# Nanobody edits against a clostridial DUF1273 protein

A lone methionine, set in a loop, stood out in the site studied on this DUF1273 domain-containing protein from Clostridia. The site also took in strands, helices and other loops, mixing hydrophobic and charged side chains. All structures and binding outcomes described here were computed, not measured.

Target sequence: MITCTFAGHREVFGSCTQKIENALETLIENEDTLYCYVGGMGEFDGFSAAAVRNLKRKYPNKEIRLTLVLPYMQQKLNEYKEYYETSFDDILIPAELAEIHYKRAIPARNRWLVDNSDYLIAMVWRDFGGAYTTLRYAQKQGKKIILLER

Starting nanobody (VHH): QVQLVESGGGSVQAGGSLRLSCAASGSTFNIRTTGWFRQAPGKEREGVAALLSRFGITYYADSVKGRFTVSLDNAKNTVYLQMNSLKPEDTALYYCAASKDLILIFRTENKYQYWGQGTQVTVSA

Computed backbone of the complex, before any changes:
Amino acid sequence: MITCTFAGHREVFGSCTQKIENALETLIENEDTLYCYVGGMGEFDGFSAAAVRNLKRKYPNKEIRLTLVLPYMQQKLNEYKEYYETSFDDILIPAELAEIHYKRAIPARNRWLVDNSDYLIAMVWRDFGGAYTTLRYAQKQGKKIILLER
Amino acid sequence: QVQLVESGGGSVQAGGSLRLSCAASGSTFNIRTTGWFRQAPGKEREGVAALLSRFGITYYADSVKGRFTVSLDNAKNTVYLQMNSLKPEDTALYYCAASKDLILIFRTENKYQYWGQGTQVTVSA
Repeated sequence: MITCTFAGHREVFGSCTQKIENALETLIENEDTLYCYVGGMGEFDGFSAAAVRNLKRKYPNKEIRLTLVLPYMQQKLNEYKEYYETSFDDILIPAELAEIHYKRAIPARNRWLVDNSDYLIAMVWRDFGGAYTTLRYAQKQGKKIILLER
Repeated sequence: QVQLVESGGGSVQAGGSLRLSCAASGSTFNIRTTGWFRQAPGKEREGVAALLSRFGITYYADSVKGRFTVSLDNAKNTVYLQMNSLKPEDTALYYCAASKDLILIFRTENKYQYWGQGTQVTVSA
């Protein structure tokens, strides 16, 4: 079983879904189970989710799961329930985030994604911002990193 | 730290009803999601229903929507699964499970830390 999460900058022209999909395919060459965690708030998270869904269709014999991980409860989950039920295998708000101030909740959720993953697939070309911070944290924690080029 | 005990299982004819109970004891103040799972002979265990008690939000598997209802009695620390219009394919060992996480879609059983022993439900044709 392999676990994976994603980090990337928002300013992506065109779709990087194929690059992410190719990276995911290398992870499952000798594995039957892949659990992917996304934060769901940016364009790169959207491309990452699309890549995972493409793999689920391409490899129906493998157990490929897509989990949305949120920092706190959000009203839109109830308002758009059908969309969320059909778009993700699971939606999770980790207990570890319950006491975190909302202004710090997204960085804490990003650290949770890294802590609960073997791999980070990253598309980072700036040395600042949330995706860069997530990449640096993954490096510090000794996680396996697949860097994608722009 | 949390004990879960299921009850209310038994045998019933197709079209009948049963109500399962999951009584929780111990340090229950941190429990945020309660789920019902079932395992038919020779099959993988599957999620049936979940309740996020503090938000009043429920989720059901497609196979049981409209027939099963989950509810909570806070005074007794007990979650119920009301099962109506039962079918032979509902025959399974039913488990109550609890999690400290908010699990809004209940398919991932590895996020449930506490499990009951299970109660048998048998539905005859």

Residues were numbered sequentially along each chain, without an antibody numbering scheme. Each variant was made from the best design so far, called the template, and compared with it. The first template was the starting nanobody, which could not be placed on the target with confidence.

## 1. R32K

Replacing the nanobody's CDR1 arginine with lysine was predicted to weaken binding. The edit kept the positive charge but gave up the broad guanidinium group. Neither design had a reliable pose, so no contact could explain the difference.

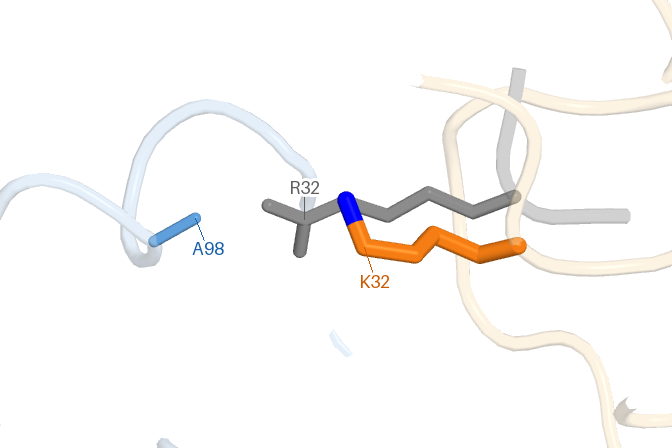
R32K is shown near target A98, with the old side chain gray, the new one orange and the target's residues blue. Each close-up shows one of several predicted models, with close polar atoms joined by dashes; the discussion ignores those that don't recur across predictions.

## 2. F55I

The F55I variant, edited in CDR2, was predicted to bind worse. An aromatic ring became a smaller, branched side chain, still hydrophobic. The binding geometry remained uncertain, and the template kept its phenylalanine.

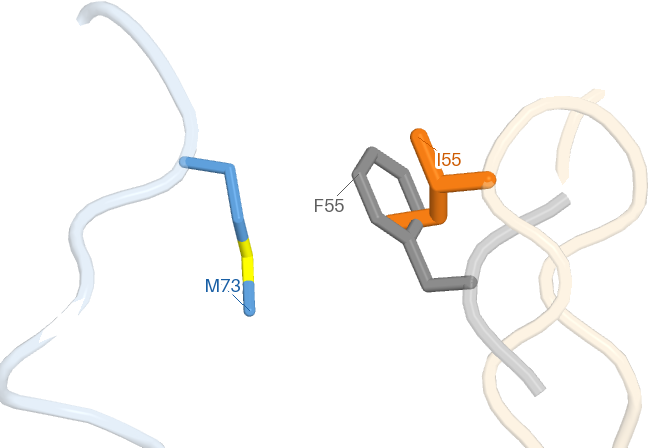
F55I is shown with target M73.

## 3. N110Q

In CDR3, N110Q was computed to be unfavorable. Glutamine carried the same amide one carbon farther out, but without a dependable pose its effect could not be traced to the interface.

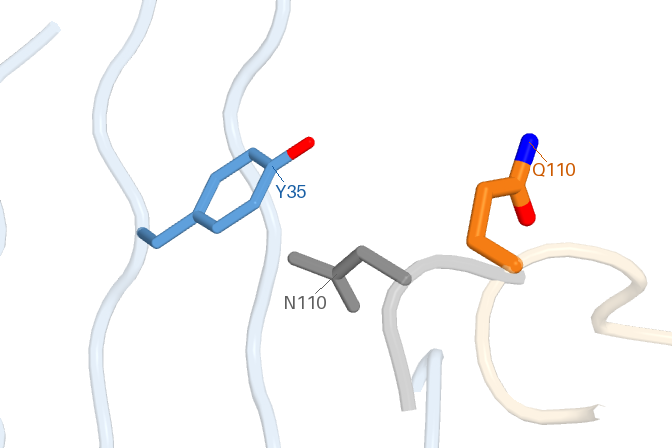
N110Q is shown with target Y35.

## 4. N110S

Serine at the same position was also expected to hurt. This shorter polar residue left the nanobody's placement just as unresolved. Neither lengthening nor shortening the side chain improved on N110, which stayed.

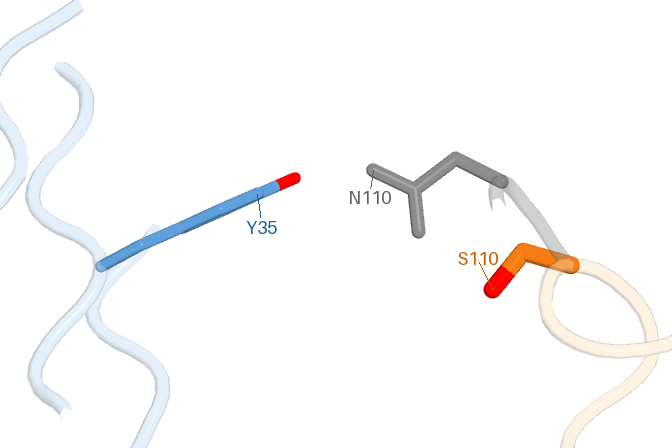
N110S is shown with target Y35.

## 5. R32Y

R32Y was predicted to be harmful. It traded a flexible, charged CDR1 side chain for a neutral aromatic one, and again no trustworthy pose emerged. Arginine had now been preferred to both lysine and tyrosine, for reasons these models could not show.

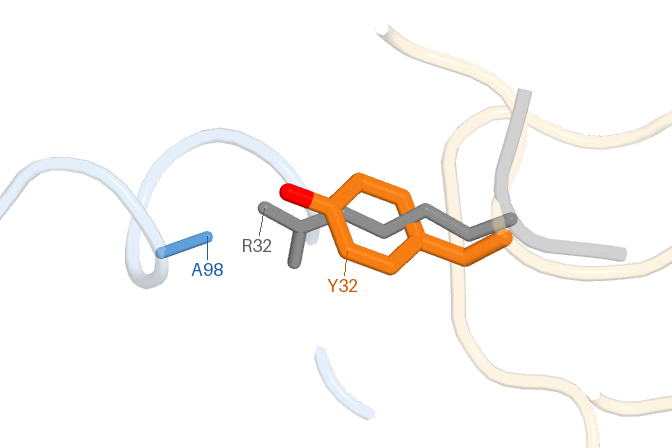
R32Y is shown with target A98.

## 6. Y59R

The CDR2 edit Y59R was predicted to weaken binding. It added a positive charge in place of an aromatic ring, with no credible interface before or after. The starting nanobody remained the template.

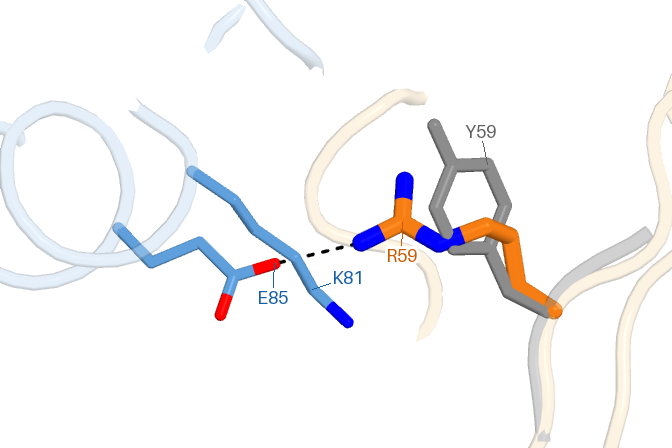
Y59R is shown with target K81 and E85, with the old binder laid onto the new pose.

## 7. L102V

Shortening a CDR3 leucine with L102V was predicted to strengthen binding, and the variant became the template. A confident pose appeared for the first time. In it, the nanobody's V102 packed against target I93, and the two residues shared a backbone-to-backbone hydrogen bond.

Leucine can form the same backbone bond, so the gain probably came from shape. Valine branches at its beta carbon and favors an extended chain, which may have helped CDR3 line up beside the target's backbone.

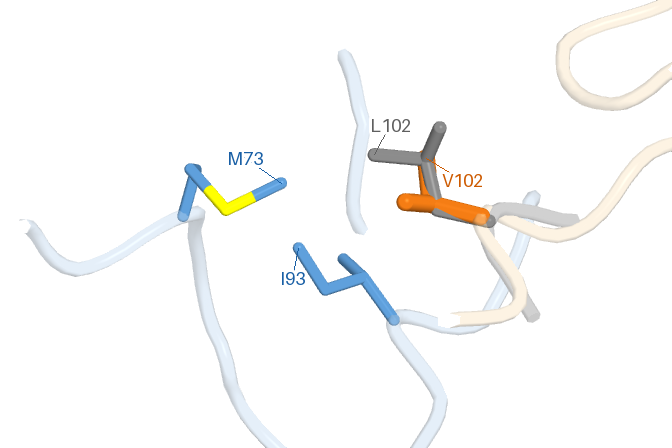
L102V is shown with target M73 and I93.

## 8. V102A

Trimming further, to alanine, was computed to be unfavorable. The confident pose disappeared, along with any evidence for the packing and hydrogen bond at target I93. With both a larger and a smaller residue faring worse, the position appeared to suit valine's compact, branched shape, and V102 was retained.

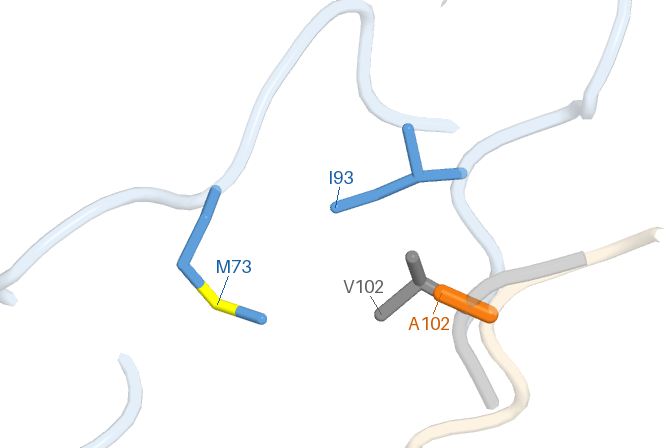
V102A is shown with target M73 and I93.

## 9. L104A

The L104A variant was predicted to bind worse. In the template, this CDR3 leucine lay against target M73, L77, I91 and L92 and made a backbone hydrogen bond with I91. Alanine kept the bond and the packing on I91 but lost the rest of that hydrophobic patch.

Contacts also shifted elsewhere. The nanobody's R32 and R54 lost their salt bridges to target E99, and its K111 left target D90. Meanwhile, CDR2 gained contacts: I57 packed on target N78, Y59 packed on target E85, and T58 formed a backbone hydrogen bond to target K81. These apparently did not compensate, and the leucine stayed.

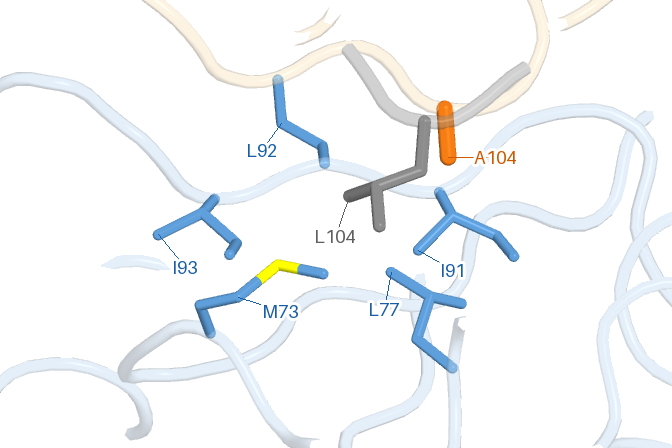
L104A is shown with target M73, L77, I91, L92 and I93.

## 10. F55K

F55K was expected to hurt. The CDR2 phenylalanine had rested on target M73, whereas lysine made no lasting contact with the target. The nanobody's L104 also lost its packing on target L92. Aromatic rings pair well with methionine's sulfur-containing side chain, and a charged lysine was probably a poor substitute. The earlier F55I result fitted a preference for the ring, although it lacked a reliable pose.

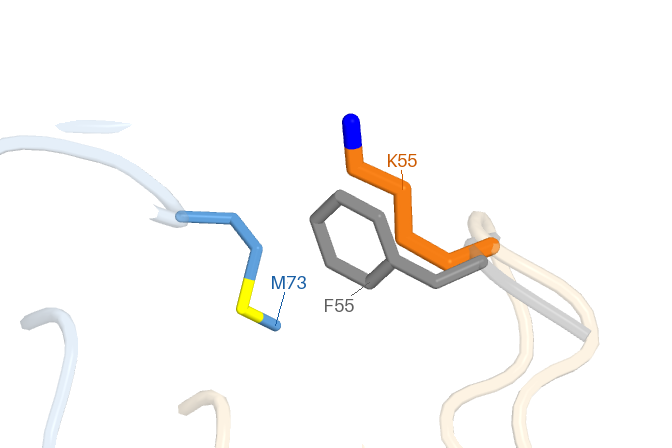
F55K is shown with target M73.

## 11. D101V

The CDR3 edit D101V was predicted to be very harmful. The aspartate had packed on target P94 and hydrogen-bonded to the backbone of target A95, while lying close to the like-charged target E96. Valine removed that possible repulsion, but its side chain could not form hydrogen bonds, and the variant lost its confident pose. The polar anchor seemed to be worth much more than the nearby charge cost, so D101 was kept.

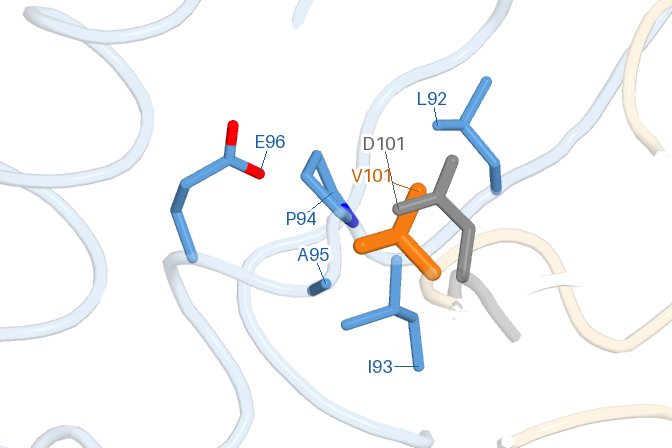
D101V is shown with target L92, I93, P94, A95 and E96, with the variant laid onto the earlier design's pose.

## 12. K111R

K111R, also in CDR3, was expected to help. Lysine had packed on target D90 and L92, whereas arginine formed a salt bridge with target E96. Its longer reach and broader charged group plausibly suited this acidic part of the surface. The variant, carrying L102V and K111R, became the template.

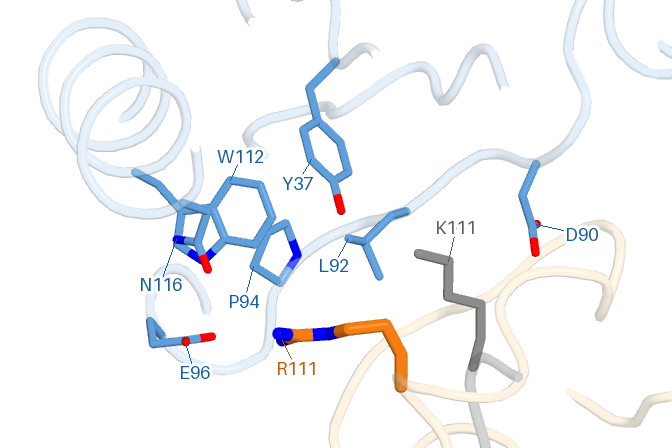
K111R is shown with target residues including D90, L92, P94 and E96.

## 13. L104S

Putting serine at position 104 was computed to be unfavorable. In this template, the leucine packed on target L77 and I91 and kept its backbone bond to I91. Serine only grazed target D90 and I91, the bond was gone, and the nanobody's D101 no longer packed on target P94. Together with L104A, this suggested that the patch needed a sizeable hydrophobic side chain. The edit was dropped.

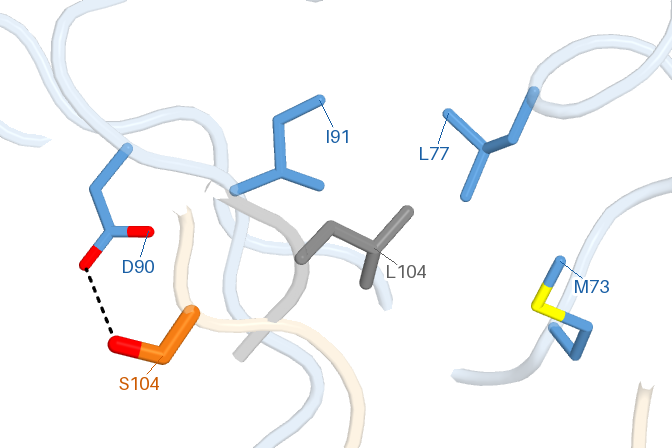
L104S is shown with target M73, L77, D90 and I91.

## 14. R111T

The R111T variant was predicted to bind far worse. Short, neutral threonine could not reproduce the salt bridge to target E96, and the pose as a whole became uncertain. Since both lysine and arginine had supported a pose, length and positive charge probably mattered here, though the edit did not separate the two. R111 remained.

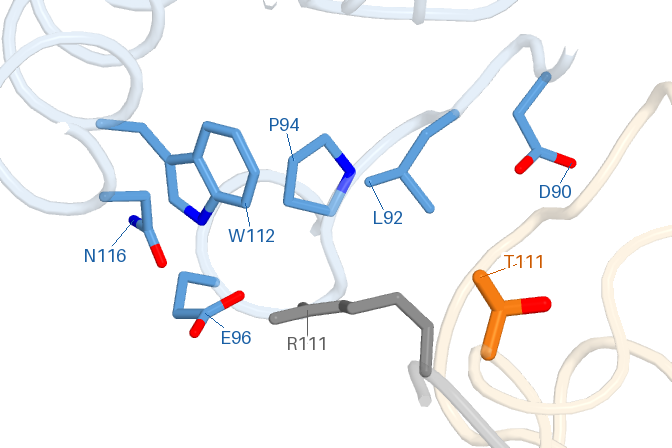
R111T is shown with target residues including D90, L92, P94 and E96.

## 15. I103L

I103L was predicted to strengthen binding greatly and was carried forward. Contacts at this CDR3 position did not explain the size of the gain: isoleucine had brushed target D90, I91 and L92, and leucine touched I91 and L92 just as lightly.

Elsewhere, the nanobody's R32 gained packing on target A95 and its R111 on target D90 and L92, while its Y59 lost contact with target K81. Moving the side chain's branch point may have let CDR3 settle differently, improving the fit of other residues.

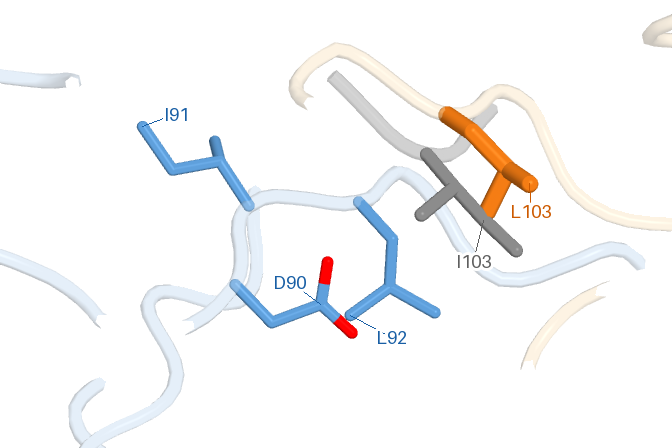
I103L is shown with target D90, I91 and L92.

## What the predictions favored

The best design combined L102V, K111R and I103L, all in CDR3. It had a confident modelled interface and was predicted to bind far better than the starting nanobody.

Final nanobody: QVQLVESGGGSVQAGGSLRLSCAASGSTFNIRTTGWFRQAPGKEREGVAALLSRFGITYYADSVKGRFTVSLDNAKNTVYLQMNSLKPEDTALYYCAASKDVLLIFRTENRYQYWGQGTQVTVSA

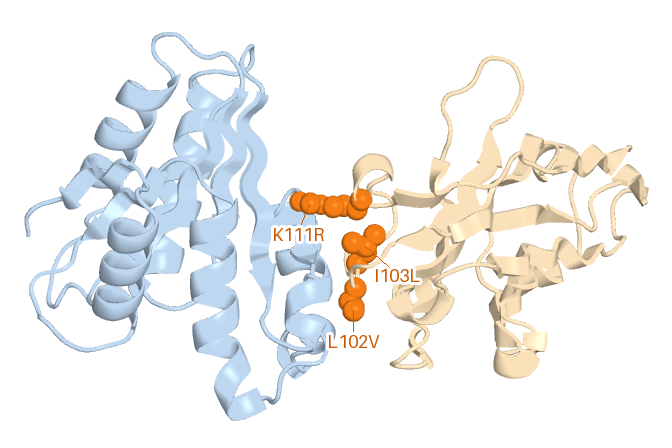
The whole final complex is shown with the target pale blue, the binder pale orange and the side chains that differ from the start as orange spheres.

The predictions favored a CDR3 running along the target from D90 to A95, with backbone hydrogen bonds from the nanobody's V102 to target I93 and from its L104 to target I91. Position 102 suited a compact, branched hydrophobe, and position 104 needed enough bulk to cover target M73, L77 and I91. The nanobody's F55 added an aromatic ring against M73, and its I105, never varied, packed on target D90 and I91. Leucine was strongly preferred to isoleucine at 103, despite little direct contact.

Around this core, the models favored aspartate at nanobody position 101, bonded to the backbone of target A95, and long, positive side chains facing the target's acids. The nanobody's R32 and R54 formed salt bridges with target E99. Its R111 paired with target D90 in the final model, having earlier paired with E96, so the exact partner was less certain than the preference for arginine.

The predictions argued against leucine or alanine at nanobody position 102, small residues at 104, lysine at 55, and above all valine at 101 or threonine at 111.